Designing a minibinder against UPF0125 protein AVO41_09170

A phenylalanine in a loop marks the binding site on UPF0125 protein AVO41_09170, from Piscirickettsiaceae. The site also takes in strands bearing a mixture of charged and nonpolar side chains, and an 86-residue helical minibinder lies across them.

Target sequence: MDERTQKRIPIEVAYALPEEQYLLTEEVAPGTTVEEALKQSELLKRFPDLDISQVGIFSQPVKPDHVLSPQDRIEVYRPLKADPRERRRKKVAQERQQSTEKS

Starting binder: SVLSEEEKKEIIEILKELMKNKKFRELVRELKELEGKDEEKFKEAFRKVMRFDSKNYLKILAILSGKMQYKEELYDEFKEILFSVQ

Backbone model:
């Protein structure tokens, strides 16, 4: 009996701030939901407090239990009321960190 | 309108640069022809448009992401802009 090898499906995880955009490529098992993929993602490792309740696929909001299709791009949307002064301060701190991380 | 005039101008400028590429124009034309006909094919064509240039799409997403409480209105506005850029 030929066991059907479940081909892992390629997906992307995106998080876009005004000052910096993240795009990660991952592979997940068939039947993986948006929430499951995000919980295992490098995005959440970098941003462990990120709110993943507002998500979408190619600019269309979906529920966290949405089952992924091949080449879906999961988008984590940022909070509705980001403080502009907080964004500016984060950008400055981020630039200082990045300038010390020259390869 | 969910998008401010400034936000619309930013999106339009990005899309104008993309429209210089014949392949992108072909993808947008195919997408526009599917509107109202086959929802699943429209969605697939939309994904092709959004995947054409991930860097520029993510810049657009940065603008859209802060407005997602307006879900359908935002999507409709973006679609209108995309189809209106020459």
């Amino acid at each position: 009996m030929d066991e059907r090898t479940q081909k892992r499906i390629p997906i992307e995880v995106a998080y876009a701030l005004p000052e910096e955009q993240y795009l990660l490529t991952e592979e997940v098992a068939p039947g993986t939901t948006v929430e499951e993929a995000l919980k295992q993602s490098e995005l959440l490792k970098r941003f462990p407090d990120l709110d993943i309740s507002q998500v979408g696929i190619f600019s269309q909001p979906v529920k966290p239990d949405h089952v992924l299709s091949p080449q879906d791009r999961i988008e984590v949307y940022r909070p509705l009321k980001a403080d502009p002064r907080e964004r500016r301060r984060k950008k400055v701190a981020q630039e200082r960190q990045q300038s010390t991380e020259k390869s | 309108s969910v998008l401010s005039e400034e936000e619309k101008k930013e999106i339009i400028e990005i899309l104008k640069e993309l429209m210089k590429n014949k392949k992108f124009r072909e993808l947008v034309r195919e997408l526009k022809e599917l509107e109202g006909k086959d929802e699943e094919k429209f969605k697939e064509a939309f994904r092709k448009v959004m995947r054409f240039d991930s860097k520029n799409y993510l810049k657009i997403l940065a603008i859209l992401s802060g407005k997602m409480q307006y879900k359908e209105e935002l999507y409709d506005e973006f679609k209108e802009i995309l189809f209106s850029v020459q």

All structures here are predicted, and every change in binding is a computed estimate rather than a measurement.

At the start, binder helix 3 meets target F58, helix 4 crosses the strands, and helix 5 reaches target Q60 and P61. Each candidate is made from the working design, the best binder so far. Target residues are always identified as such, and all others belong to the binder.

1. K43W replaces a helix 3 lysine that only grazes target Q60. The candidate roughly matches the working design in silico and is set aside. Tryptophan does rest against that glutamine, but the added contact appears to be worth little.

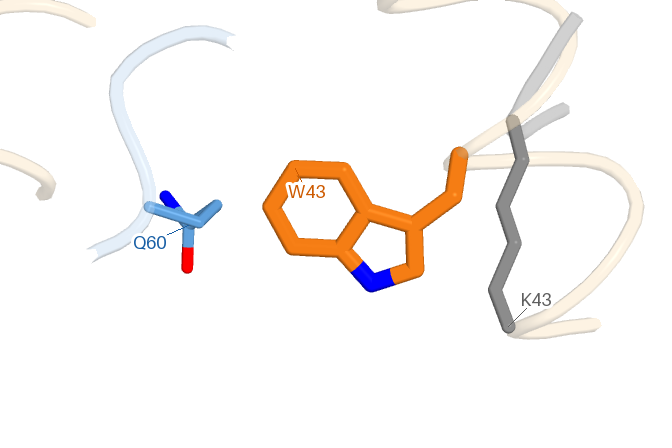
K43W beside target Q60, with the old side chain gray, the new one orange and the target's residues blue. Dashes in these pictures mark polar contacts in a single prediction; the text counts only contacts that most of the models share.

2. S54E, L58S and Y75F are made together. S54 hydrogen-bonds to target R73, L58 lies against target Q21 and L23, and Y75 touches and hydrogen-bonds to target Q60. This candidate underperforms in silico. No reliable pose emerges, so its contacts are unknown, though losing the leucine's nonpolar surface or the tyrosine's hydroxyl could contribute.

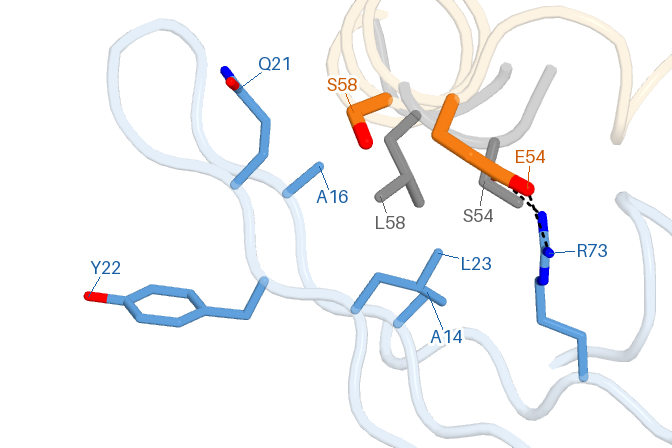
L58S and S54E, with target A14, A16, Q21, Y22, L23 and R73.

3. S54E is paired with L61Y, changing the serine bonded to target R73 and a leucine seated on target A16, E75 and Y77. In silico, the pair underperforms. Tyrosine hydrogen-bonds to the backbone of target A14 and V76, but A62 loses touch with target A16. E54 meets target L23 and comes near the negative charge of target E12. Crowding, repulsion or both may outweigh the new bonds.

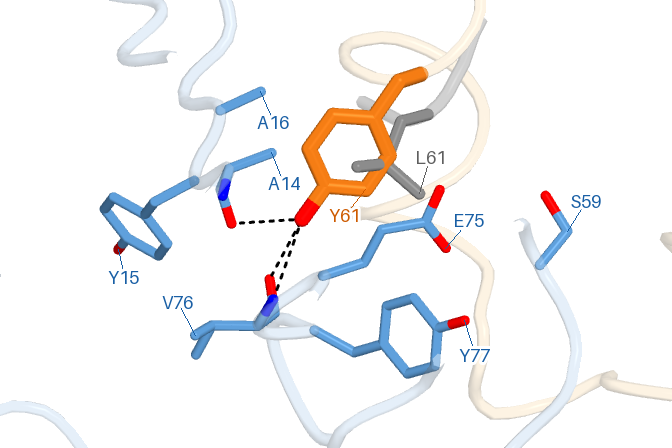
L61Y among target A14, A16, E75, V76 and Y77.

4. K71H changes a helix 5 lysine that leans on target P61. The mutant outperforms the working design in silico and takes its place. Histidine keeps the proline contact, while Y57 stops packing against target E75. A flat ring may fit the proline better than a flexible, charged chain does.

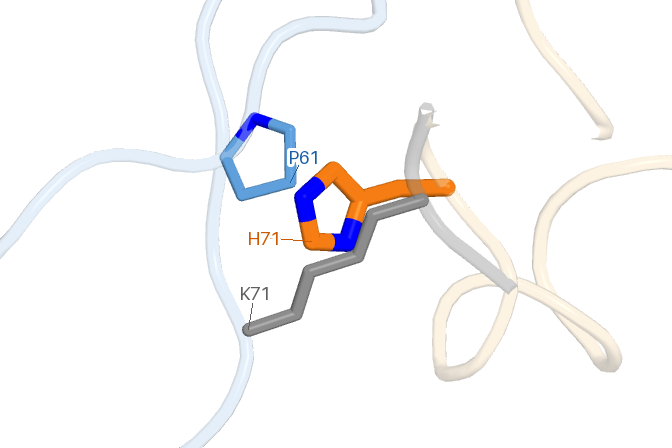
K71H beside target P61, with the old binder laid onto the new pose.

5. H71Y exchanges that histidine, resting on target P61, for a larger ring. The two perform about equally in silico, so histidine stays. Tyrosine covers target Q60 as well as P61, consistent with a position that accepts either aromatic side chain.

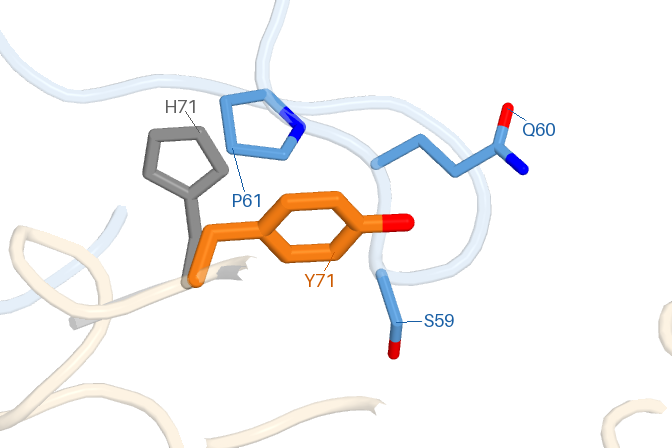
H71Y with target S59, Q60 and P61.

6. R51V removes a helix 3 arginine that forms a salt bridge with target E12, lies on target F58 and hydrogen-bonds to target Q71, while sitting near the positive target R73. The candidate holds level in silico and is not adopted. Valine retains only the phenylalanine contact. Relief from charge repulsion may offset the lost polar bonds.

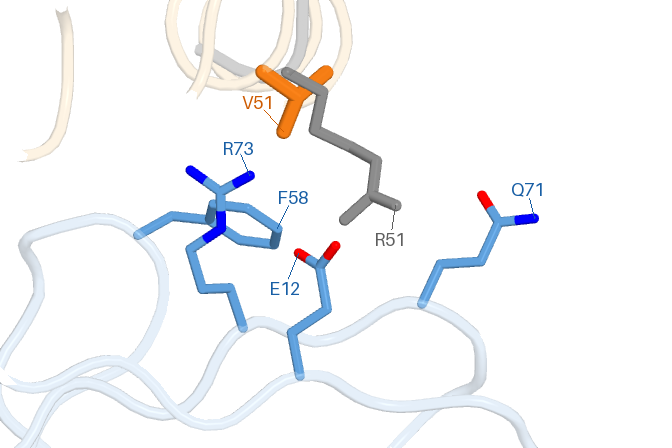
R51V with target E12, F58, Q71 and R73.

7. R51K alters the same arginine, alongside S65R and Y70F. S65 touches target Y77 and hydrogen-bonds to the backbone of target R78, whereas Y70 has no lasting partner. The combination underperforms severely in silico. K51 keeps only target F58, and F70 remains unengaged. R65 lies against target Y77 and R78, but positions 62 and 65 lose their bonds to the latter, and L61 leaves target Y77. The bulky arginine may lift helix 4, although its effect is not isolated.

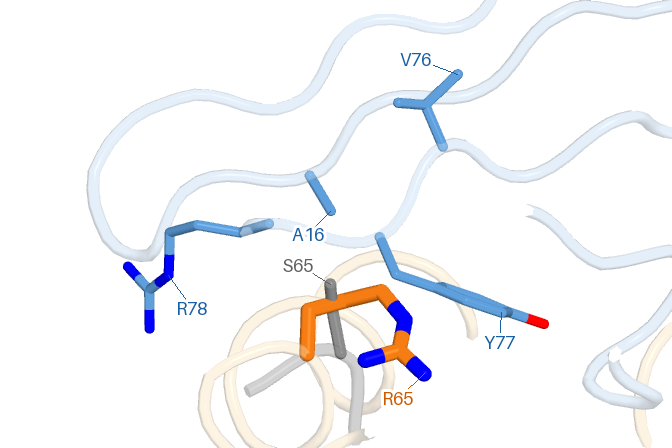
S65R with target A16, V76, Y77 and R78.

8. M50S and G66P replace a methionine lying on target F58 and a loop glycine that brushes target R78. Together they outperform in silico, and both are carried forward. Serine only skims target F58 and R73, while proline settles against target R78. F46 gains contact with target S59, Y75 regains a hydrogen bond to target Q60, and M68 leaves target P61. Proline may stiffen the loop, or the smaller serine may let helix 3 reseat.

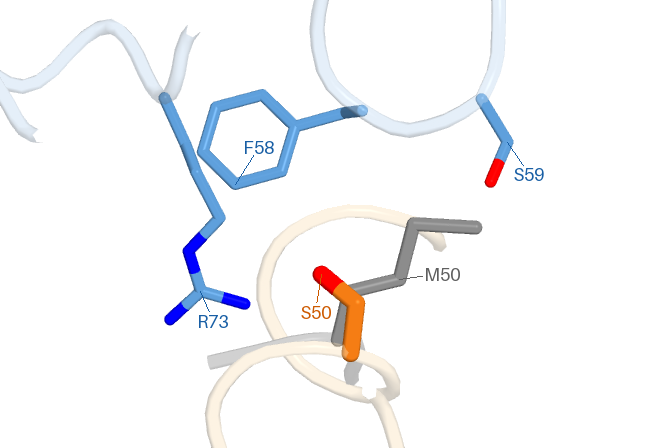
M50S with target F58, S59 and R73.

9. K59T and H71Q change a lysine at the edge of target Q21 and the histidine on target P61, which now also hydrogen-bonds to the backbone of target S59. The candidate underperforms in silico by a wide margin. T59 remains peripheral, and Y57 gains a bond to target E75. Q71 keeps the proline contact without the ring or backbone bond, a plausible cause, though threonine could also destabilize helix 4.

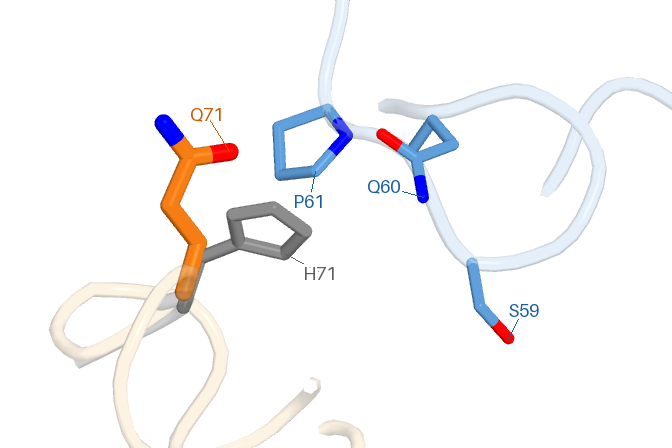
H71Q with target S59, Q60 and P61.

10. P66A and Q69S alter the loop, where proline presses on target R78 and glutamine scarcely reaches target Q54 and L80. This pair underperforms in silico. Both new residues make only glancing contacts, S65 loses its bond to the backbone of target R78, and M68 parts from target S59. The pattern suggests that proline helps hold its neighbors in position.

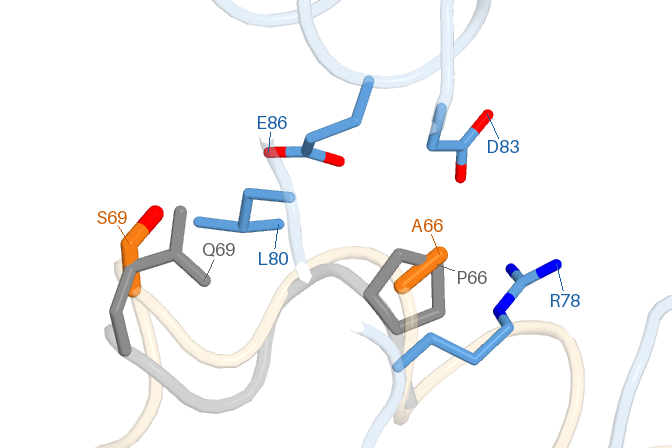
P66A and Q69S with target R78, L80, D83 and E86, the old binder overlaid on the new pose.

11. R51A trims the arginine that engages target E12, F58 and Q71. In silico it underperforms the working design. Alanine keeps only target F58, although S50 gains a bond to target R73 and L58 reaches target A14. Alanine may offer too little surface where valine sufficed, but valine was tested with M50 still beside it.

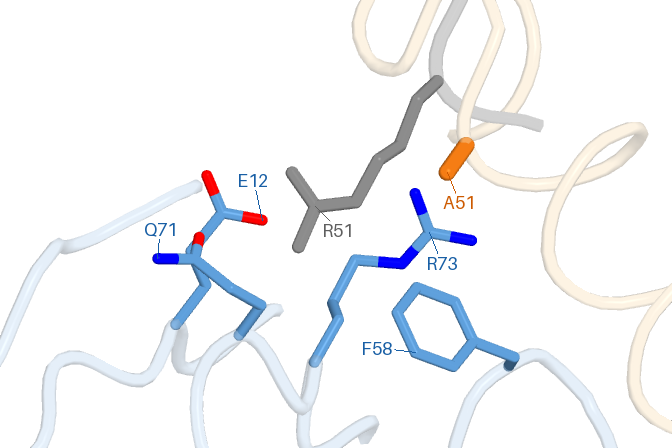
R51A with target E12, F58, Q71 and R73.

12. Y57F removes the hydroxyl from a helix 4 tyrosine that hydrogen-bonds to target S59. Performance in silico is essentially unchanged, and the working design stands. Phenylalanine makes no persistent contact with the target, so the bond appears dispensable.

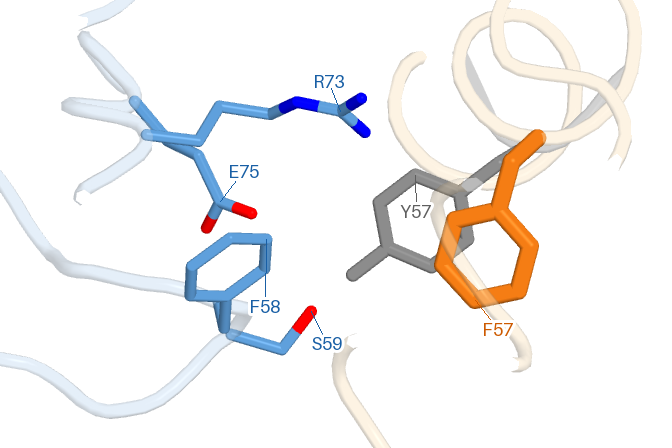
Y57F with target F58, S59, R73 and E75.

13. Y57Q, K59E and Y75S replace the tyrosines bonded to target S59 and Q60 and the lysine bordering target Q21. The result greatly underperforms in silico. The binder shifts, with Q57 just grazing target R73, E59 still marginal and S75 out of steady contact. Removing both large side chains may take away support for the original pose.

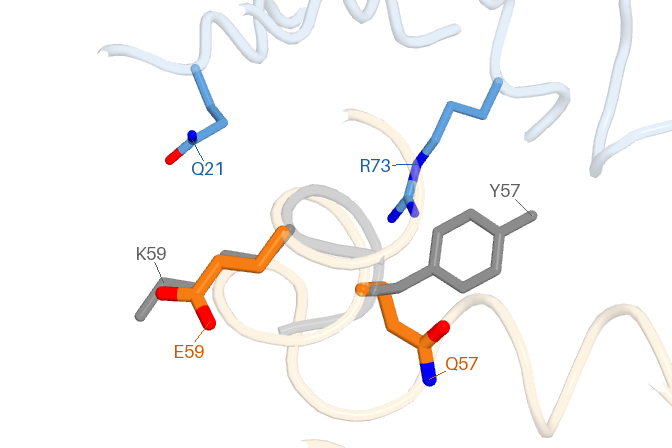
Y57Q and K59E with target Q21 and R73, the old binder overlaid on the new pose.

14. S54D and M68F change the serine bonded to target R73 and a loop methionine touching target S59 and Y77. The candidate about ties in silico and is not kept. Aspartate forms a salt bridge with target R73 and touches target L23, but approaches target E12. F68 adds target P61, and Y57 engages target E75. Repulsion between D54 and target E12 may cancel these gains.

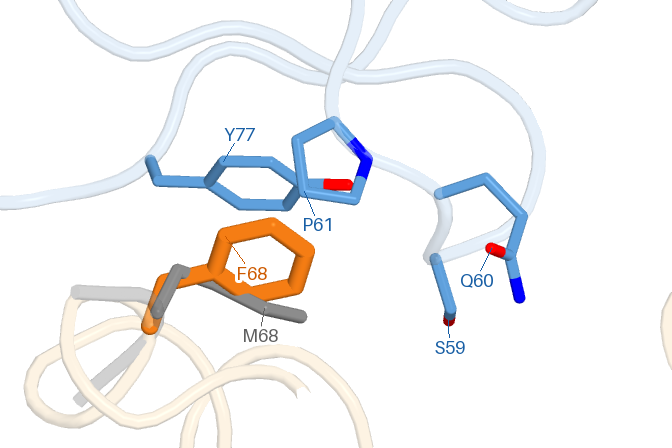
M68F with target S59, Q60, P61 and Y77.

15. A62T enlarges a helix 4 alanine that sits on target A16 and hydrogen-bonds through its backbone to target R78. The mutant underperforms in silico. Threonine gives up those contacts, instead touching target L17 and P18 and bonding to target Q21 and the backbone of target L17. Its branched side chain probably fits the original seat poorly.

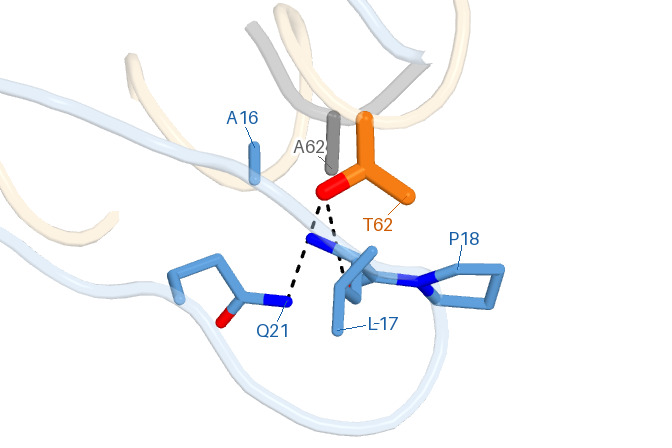
A62T with target A16, L17, P18 and Q21.

16. Y57W and H71M replace the tyrosine and histidine that hydrogen-bond to target S59, the histidine also covering target P61. In silico, this candidate underperforms heavily. Tryptophan hardly reaches target S59, methionine retains only the proline contact, and Y75 loses its bond to target Q60. This again fits a preference for a ring at position 71, though tryptophan may share the blame.

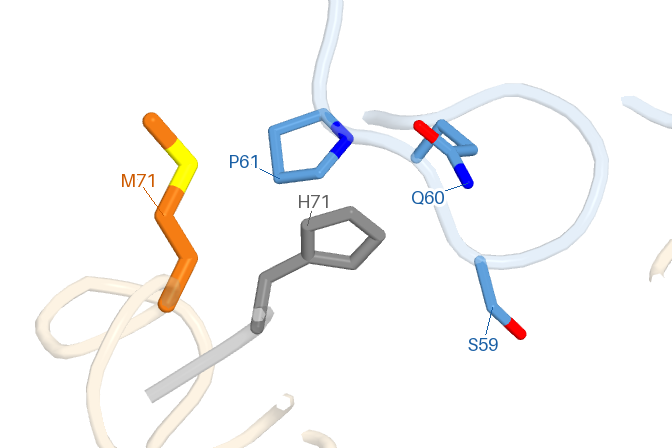
H71M with target S59, Q60 and P61.

17. A62M puts a long, unbranched chain in place of the alanine that meets target A16 and R78. It underperforms in silico. Methionine preserves those interactions and adds target L17 and P18, so the contacts do not explain the loss. Taken with threonine, it suggests that space here is limited.

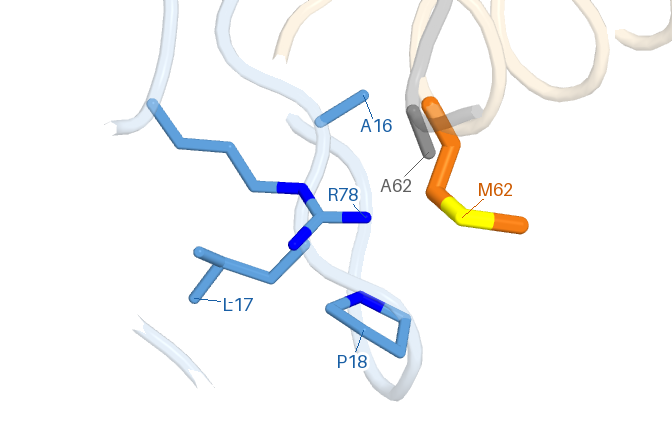
A62M with target A16, L17, P18 and R78.

18. E40K, Y57F and Y75M change a glutamate with no regular target partner and the tyrosines bonded to target S59 and Q60. The candidate outperforms in silico and becomes the working design. K40 stays unengaged, F57 brushes target S59 and R73, M75 nestles against target S59, and H71 gains a hydrogen bond to target Q60. Since Y57F alone is neutral, the gain may come from repacking around M75, a longer-range charge effect of K40, or the combination.

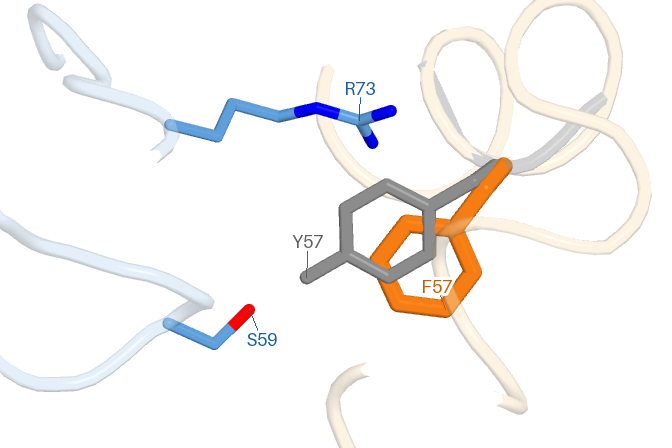
Y57F with target S59 and R73, the old binder overlaid on the new pose.

Candidate 18 is the best design overall, carrying E40K, M50S, Y57F, G66P, K71H and Y75M. It far outperforms the starting binder in silico, and its interface is predicted with confidence.

Final binder: SVLSEEEKKEIIEILKELMKNKKFRELVRELKELEGKDEKKFKEAFRKVSRFDSKNFLKILAILSPKMQYHEELMDEFKEILFSVQ

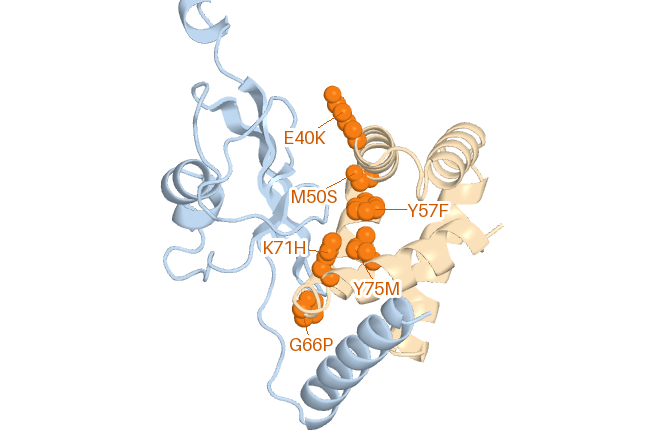
The final complex, with the target pale blue, the binder pale orange and side chains that differ from the start as orange spheres.

Across the target's strands, the predictions favor a closely fitting helix 4, with leucines at 58 and 61, alanine at 62, and serines at 54 and 65 to bond with target R73 and the backbone of target R78. Threonine and methionine at 62 each lower predicted binding. S54E, L58S, L61Y and S65R are also suspect, though they appear only in combinations.

Around target F58, the favored design places R47 and R51 against the ring, forming salt bridges with target D72 and E12 respectively. Valine can stand in at 51, at least beside M50, while alanine falls short beside S50.

Along the target's loops, the predictions favor an aromatic ring at 71 against target P61, and proline at 66, introduced with serine at 50, against target R78 and L80. Methionines at 68 and 75 cover target S59, and position 57 accepts tyrosine or phenylalanine. They disfavor the combinations that remove the ring at 71 or put smaller polar residues at both 57 and 75. Extra bulk that merely adds contacts brings no predicted gain at 43, 62 or 71.